The target is a STAS domain-containing protein from Acidobacteriota.

Target sequence: MGARADPAPDGRGGDHLPPRLDQDPHDPADGRSVTVETFELSIALRQGELAVLEVAGYINNEGGEAIAREAGTLLDAGCRTLLLDLHATRIINSIGISLLLEVLERTIEVKGTLAFCCLTPSIAKTFQIMGLAQYTRIFPDRASALAELAQVR

Starting minibinder: SIEEEKKKLIKDVKELMEAIKKEYDEEKNPEIKKKYAEMLIEVPEIISIRLRRSFGPLAPNLAALDEEDIEEFIKEAEELLKKQ

Predicted complex (target, then binder):
């Protein structure tokens, strides 16, 4: 019989959010204003055991959960060095910090390295206070980070 | 000592709040300025998390430190939020 009645068909067209283009580099105005309200996370580089995550926007509960989820997936797949490039992030809240501490703990569990680059002064000071700076590598920019991290075997 | 650690934490908190305020003052996007002001209000909770990691669930919260300079910066953060 038939039912068909699987509710999934009803919602599929909408659930599918056609390909967007939401991670599309052709949303340039959004790219330039990435320092404002929206949060975006992308893998900018995967090379051997290194992954570079480009973070844009507010690292709050939603942003921190996205980072923790992606970092966990990468670590489970064998990545051992995670570089978070924060050039488009200017603010973080207490929940976002707690989630980054969780990422650190997971990274330590697999004897990996967690690194950051392009921190604002306030975020860098927050990392110092919270102990993240003590257990991570912090670089002024992505190029200097890659010069050291991509050479590591 | 505990007193040296308390002084260092207070200094670090003052430097953090000053950095956030400078970034707030330099920011021209009003939505981002609002987020900097919210970050200032979050500083006590951020510090509470740090204290709990160091001393467990019995750690005092920041308000129990009763430090004049920290109270002044918290009041300033609240005023910045009212301007938004």
């Amino acid at each position: 019989m038939g039912a068909r009645a699987d509710p999934a068909p009803d919602g599929r067209g909408g659930d599918h959010l056609p390909p967007r283009l939401d991670q599309d580099p052709h949303d340039p105005a959004d790219g330039r204003s990435v320092t404002v309200e929206t949060f975006e996370l992308s893998i900018a580089l995967r090379q051997g055991e290194l992954a570079v995550l480009e973070v844009a926007g507010y690292i709050n509960n939603e942003g921190g959960e996205a980072i923790a989820r992606e970092a966990g997936t990468l670590l489970d797949a064998g990545c051992r060095t995670l570089l978070l490039d924060l050039h488009a992030t200017r603010i973080i809240n207490s929940i976002g910090i707690s989630l980054l501490l969780e990422v650190l703990e997971r990274t330590i569990e697999v004897k990996g390295t967690l690194a950051f680059c392009c921190l604002t002064p306030s975020i860098a000071k927050t990392f110092q206070i919270m102990g993240l700076a003590q257990y991570t590598r912090i670089f002024p920019d992505r190029a200097s980070a890659l010069a050291e991290l991509a050479q590591v075997r | 000592s505990i007193e040296e650690e308390k002084k260092k934490l207070i200094k670090d908190v003052k430097e953090l709040m000053e950095a956030i305020k400078k970034e707030y003052d330099e920011e021209k996007n009003p939505e981002i300025k609002k987020k900097y002001a919210e970050m200032l209000i979050e500083v006590p909770e951020i510090i509470s998390i740090r204290l709990r990691r160091s001393f467990g669930p019995l750690a005092p919260n920041l308000a129990a430190l009763d430090e004049e300079d920290i109270e002044e910066f918290i009041k300033e953060a609240e005023e910045l939020l009212k301007k938004q």

Nothing was tested at the bench, so all structures and effects on binding described here are computed predictions.

The first variant changed the binder's glutamate 27 to glutamine, methionine 39 to leucine and arginine 50 to methionine. On the target, Glu27 had formed a salt bridge with Arg90, Met39 had touched Ile91, and Arg50 had lain against Ile129 and Met130, hydrogen-bonding to the Ile129 backbone. The variant ranked far below the starting design, which remained the incumbent. It could not be placed reliably, though losing charged partners for the target may have mattered.

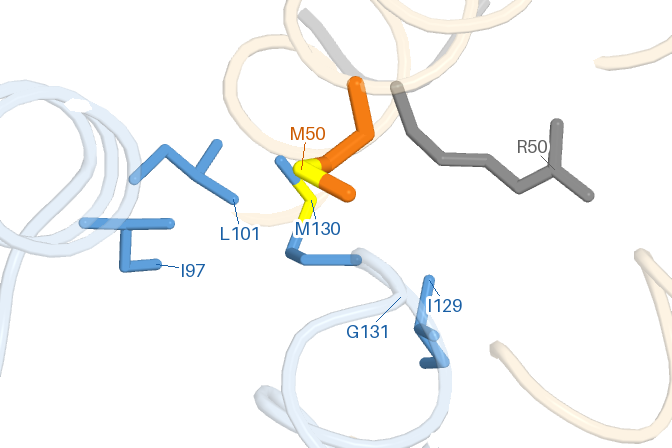
Arginine 50 to methionine near the target's Ile129 and Met130, with the old side chain gray, the new one orange and target residues blue. These views use one predicted model apiece and draw its polar contacts as dashes; the discussion ignores those that don't recur across predictions.

Next came glutamate 27 to phenylalanine, tyrosine 36 to phenylalanine and glutamate 42 to threonine. In the second helix, Tyr36 had rested on the target's Ile91, while Glu42 had met Asn93 and hydrogen-bonded to Ser94. Predicted affinity fell sharply. No dependable pose emerged to show why.

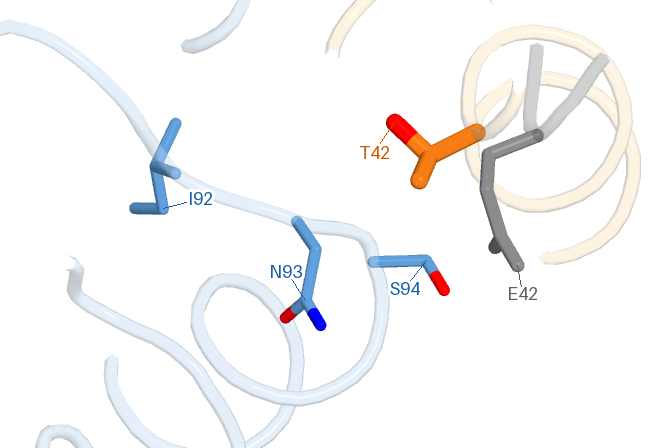
Glutamate 42 to threonine beside the target's Asn93 and Ser94.

Glutamate 27 to phenylalanine was then combined with lysine 35 to histidine and isoleucine 46 to valine. Lys35 had contacted the target's Tyr58 and Ile91, and Ile46 its Ser94, Ile97 and Met130. The predicted loss was large. In a shifted pose, His35 kept its partners, Phe27 touched Arg90 without pairing its charge, and Val46 reached only Met130. Weaker electrostatics and thinner packing could both have contributed.

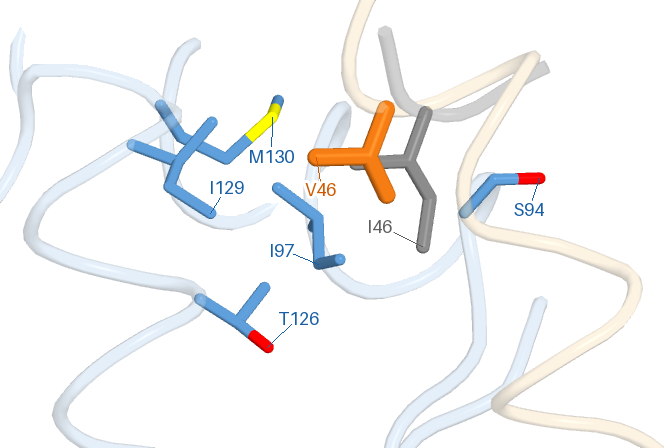
Isoleucine 46 to valine near the target's Ser94, Ile97 and Met130.

The fourth variant joined glutamate 27 to phenylalanine with glutamate 31 to asparagine and glutamate 42 to tyrosine. Glu31 had sat near a like charge, the target's Glu37. By the model, binding was much less likely. The pose was uncertain, and any relief of repulsion apparently failed to offset the other changes.

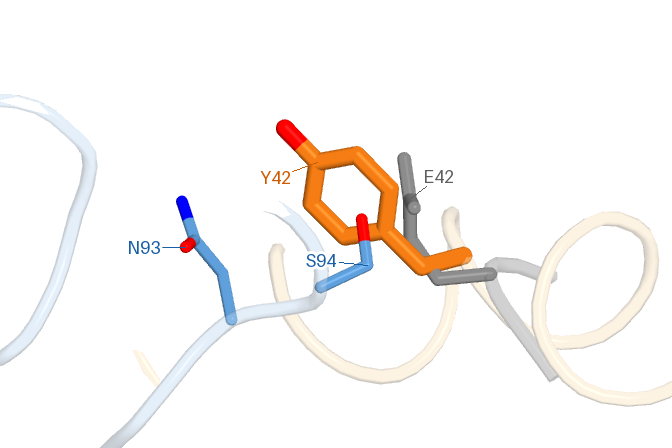
Glutamate 42 to tyrosine by the target's Asn93 and Ser94.

Tyrosine 36 to lysine and glutamate 42 to glutamine altered the residues facing the target's Ile91 and Ser94, while aspartate 69 to glutamate lay outside the interface. The ranking hardly moved, and the incumbent stayed. Lys36 still touched Ile91 and hydrogen-bonded to Ser122 and the Arg90 backbone; Gln42 bonded to the Ser94 backbone. Neither the ring nor the negative charge seemed essential.

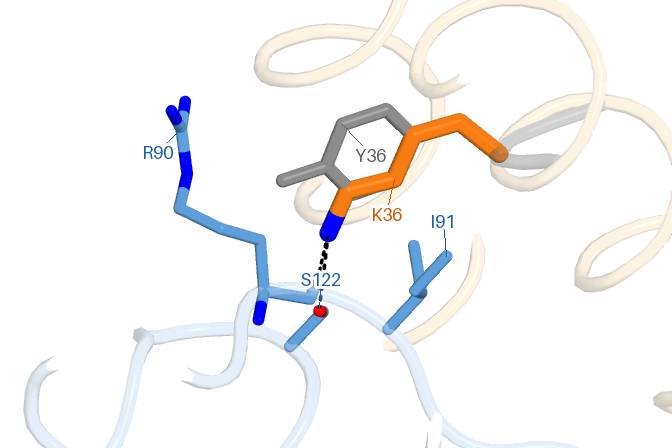
Tyrosine 36 to lysine among the target's Arg90, Ile91 and Ser122.

Tyrosine 36 to lysine returned with leucine 16 to phenylalanine and glutamate 38 to aspartate. Leu16, in the first helix, had nestled against the target's Ser122, Lys125 and Ile129; Glu38 had grazed Tyr58. This variant ranked lower. Phe16 kept the leucine's partners, but the binder's Asp12 lost its salt bridge to Lys125 and its contact with Ile129, perhaps displaced by the larger ring.

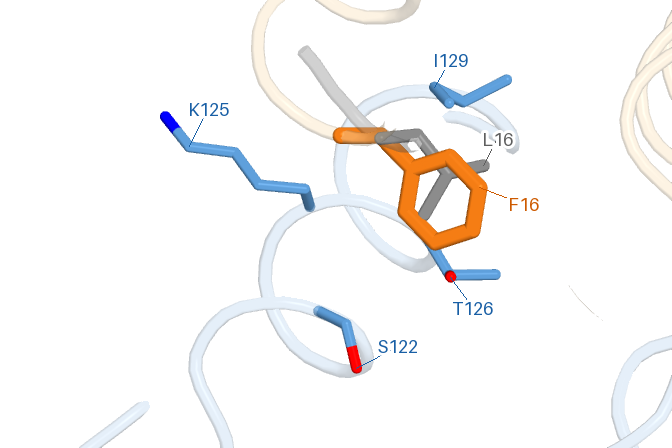
Leucine 16 to phenylalanine against the target's Ser122, Lys125 and Ile129.

Aspartate 12 to leucine replaced that Lys125 partner directly, alongside glutamate 31 to asparagine and leucine 9 to alanine, where the leucine had brushed the target's Ile129. Predicted affinity was lower. Leu12 still met Ile129 but could not form the salt bridge, a plausible cost, and the binder's Leu16 slipped off Ser122.

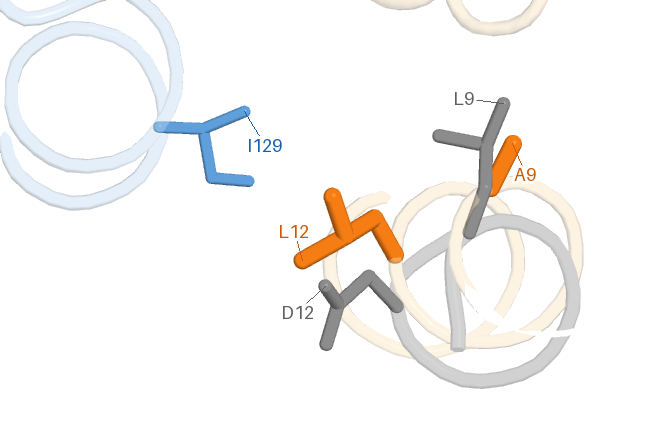
Aspartate 12 to leucine and leucine 9 to alanine near the target's Ile129.

Aspartate 12 to glutamine, leucine 16 to phenylalanine and glutamate 27 to methionine changed residues that had engaged the target's Lys125, Ile129 and Arg90. The variant ranked far lower. It had no reliable pose, possibly because acidic partners for both basic residues were removed together.

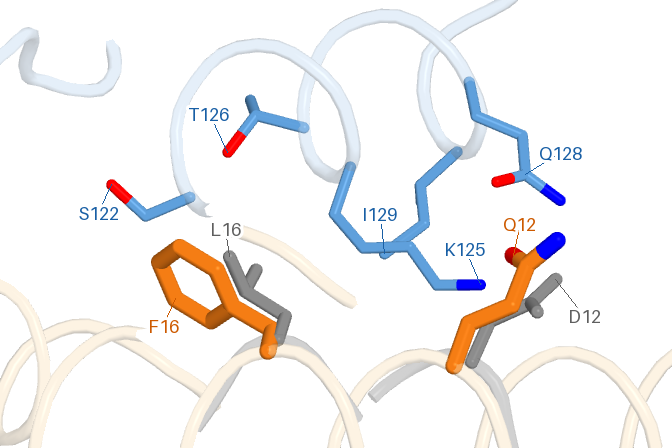
Leucine 16 to phenylalanine and aspartate 12 to glutamine near the target's Lys125 and Ile129.

The ninth variant carried lysine 8 to leucine, leucine 16 to tyrosine and arginine 50 to leucine. Lys8 had only skimmed the target's Gln128, whereas the other two had flanked Ile129. A large predicted loss followed. The docking was too uncertain to interpret, although crowding at position 16 was one possibility.

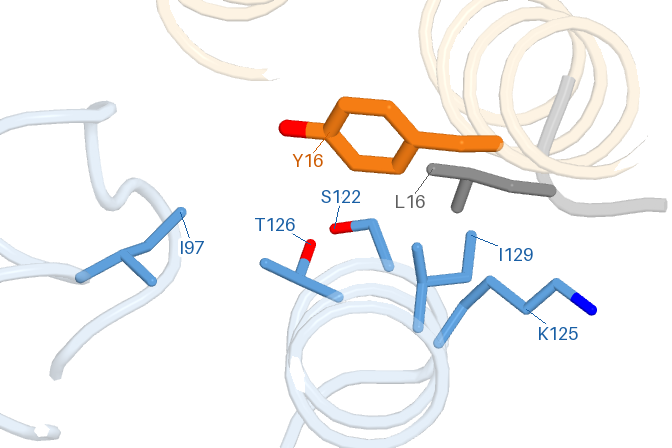
Leucine 16 to tyrosine near the target's Ser122, Lys125 and Ile129.

Aspartate 12 to leucine was next paired with glutamate 23 to valine and lysine 35 to glutamate. Glu23 had hydrogen-bonded to both the backbone and side chain of the target's Ser122, and Lys35 had lain along Tyr58 and Ile91. The model found binding far less likely and settled on no clear pose. Valine's side chain cannot make those hydrogen bonds, which may be part of the reason.

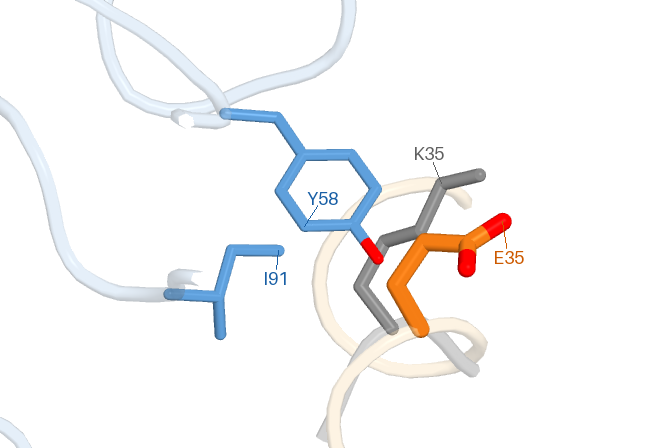
Lysine 35 to glutamate beside the target's Tyr58 and Ile91.

Then came tyrosine 36 to leucine, isoleucine 46 to phenylalanine and leucine 58 to phenylalanine. The first two positions had faced the target's Ile91 and its Ser94, Ile97 and Met130, respectively; Leu58, in a loop, had no steady partner. This variant ranked higher and became the incumbent, carrying all three forward. Phe46 now lay against Asn93, Ser94 and Thr126, Leu36 only grazed Arg90 and Ile91, and Phe58 remained unengaged. The ring at 46 may have fitted better, but the contacts did not single out a cause.

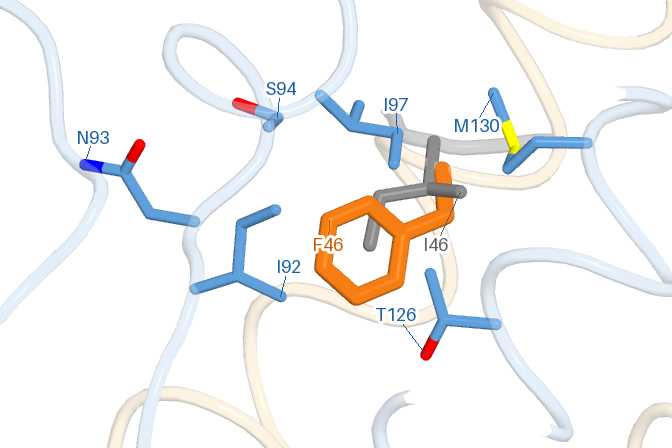
Isoleucine 46 to phenylalanine among the target's Asn93, Ser94 and Thr126.

On this background came leucine 16 to tyrosine, alanine 19 to isoleucine and isoleucine 47 to asparagine. Ala19 had touched the target's Pro121 and Ser122, next to Leu16, and Ile47 had brushed Ile129. Predicted affinity dropped. Tyr16 gained a hydrogen bond to Thr126 but left Ser122, Ile19 additionally reached Lys125, and Asn47 made no steady contact. Extra bulk probably suited this closely packed helix face poorly.

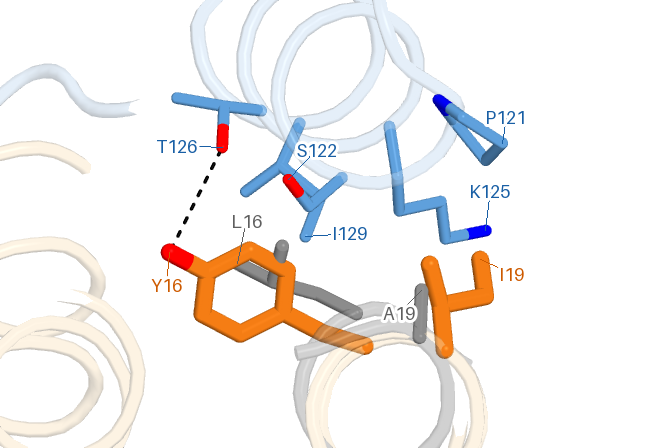
Leucine 16 to tyrosine and alanine 19 to isoleucine near the target's Pro121, Ser122 and Thr126.

Glutamate 23 to serine, glutamate 27 to alanine and glutamate 31 to lysine replaced the partners of the target's Ser122 and Arg90, plus a residue lightly touching Val36. The variant fell far below the incumbent. No trustworthy pose was found; the shortened side chains presumably could not sustain the old polar contacts.

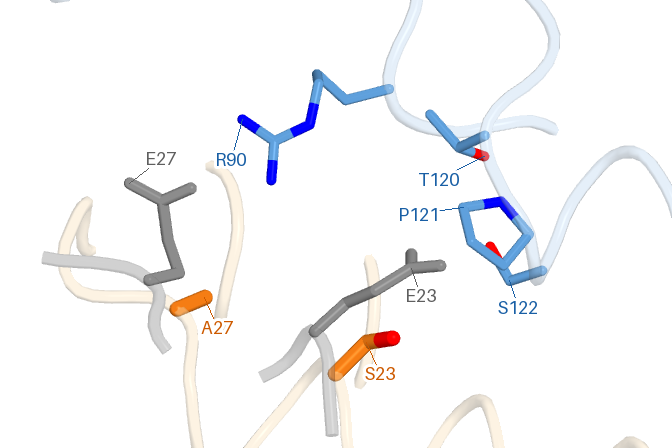
Glutamate 23 to serine and glutamate 27 to alanine near the target's Ser122 and Arg90.

Leucine 9 to alanine reappeared with arginine 53 to phenylalanine and serine 54 to proline. Arg53 had touched the target's Leu101 and formed a salt bridge with Glu105; Ser54 had no steady partner. The result was a predicted gain, and all three passed into the new incumbent. None of the new side chains held a steady contact. Instead, the binder's Phe55, Phe58 and Leu62 met the target's Leu101, Tyr135 and Ile129, respectively, while Glu42 let go of Ser94. Proline restricts the backbone and may have helped turn this hydrophobic loop toward the target.

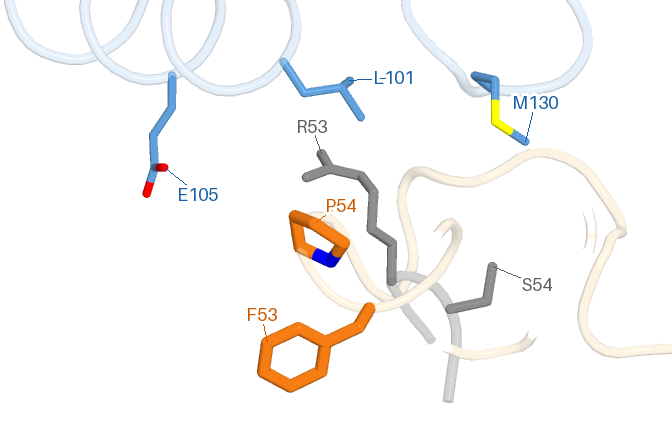
Arginine 53 to phenylalanine and serine 54 to proline near the target's Leu101 and Glu105.

Phenylalanine 46 to isoleucine reversed the earlier change beside the target's Asn93, Ser94 and Thr126. With it came serine 48 to glutamine and isoleucine 74 to glutamate, both outside the interface. Predicted affinity was essentially unchanged, so the incumbent was kept. Ile46 regained Ile97 and Met130, suggesting that either hydrophobic side chain could serve.

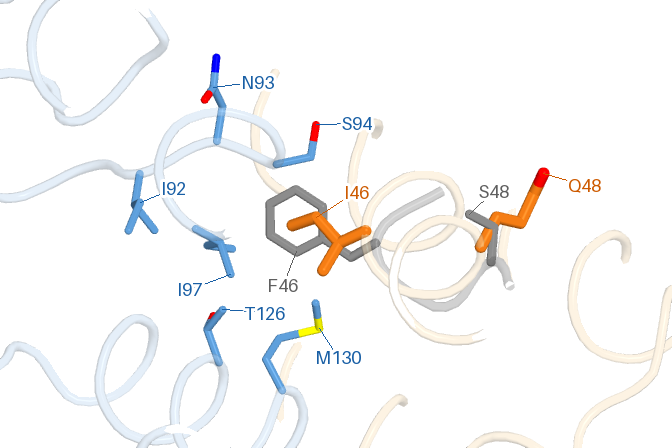
Phenylalanine 46 to isoleucine and serine 48 to glutamine near the target's Ser94, Ile97 and Met130.

Glutamate 23 to asparagine, glutamate 42 to threonine and phenylalanine 58 to proline altered residues that had bonded to the target's Ser122, grazed Asn93 and leaned on Tyr135, respectively. This variant ranked far lower. The pose shifted, Asn23 bonded to Ser122's side chain but not its backbone, Thr42 lost contact, and Pro58 scarcely reached Tyr135. Weakening both the polar anchor and the aromatic packing was a likely explanation.

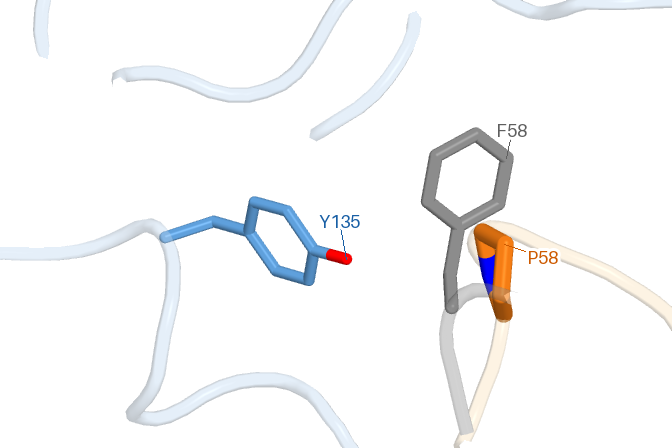
Phenylalanine 58 to proline beside the target's Tyr135.

The best design was the fourteenth variant, which ranked above the start with a confidently predicted interface. It carried Ala9, Leu36, Phe46, Phe53, Pro54 and Phe58.

Final sequence: SIEEEKKKAIKDVKELMEAIKKEYDEEKNPEIKKKLAEMLIEVPEFISIRLRFPFGPFAPNLAALDEEDIEEFIKEAEELLKKQ

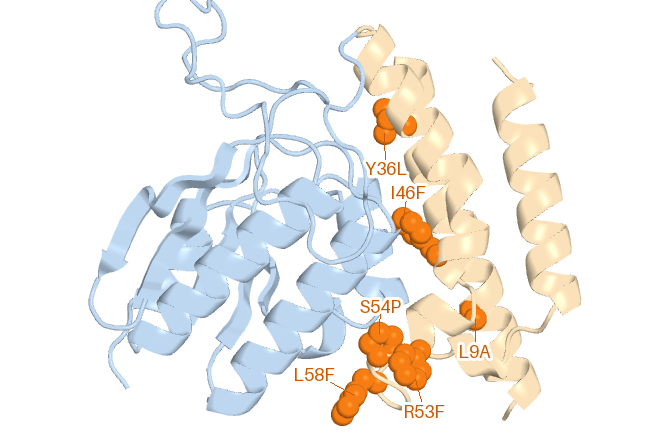
The final complex, with the target pale blue, the binder pale orange and side chains differing from the start as orange spheres.

For this target, the predictions favor acidic binder residues around a hydrophobic contact surface: Asp12 and Glu15 opposite the target's Lys125, Glu23 at Ser122, and Glu27 at Arg90. Every variant replacing Asp12, Glu23 or Glu27 ranked lower, though always with other mutations present.

The model also favored compact Leu16 and Ala19 against the target's Ser122, Ile32, Lys35 and Met39 along its Arg90 and Ile91, and phenylalanine or isoleucine at 46 by its Ser94. In the binder's loop, Phe55 covered the target's Leu101 and Leu104, Phe58 met Tyr135, and Pro60 and Leu62 rested on Ile129. The changes to avoid, as far as these combined mutations show, are removing the acidic anchors, putting an aromatic ring at 16, shrinking 46 to valine and stripping the loop of its hydrophobic contacts.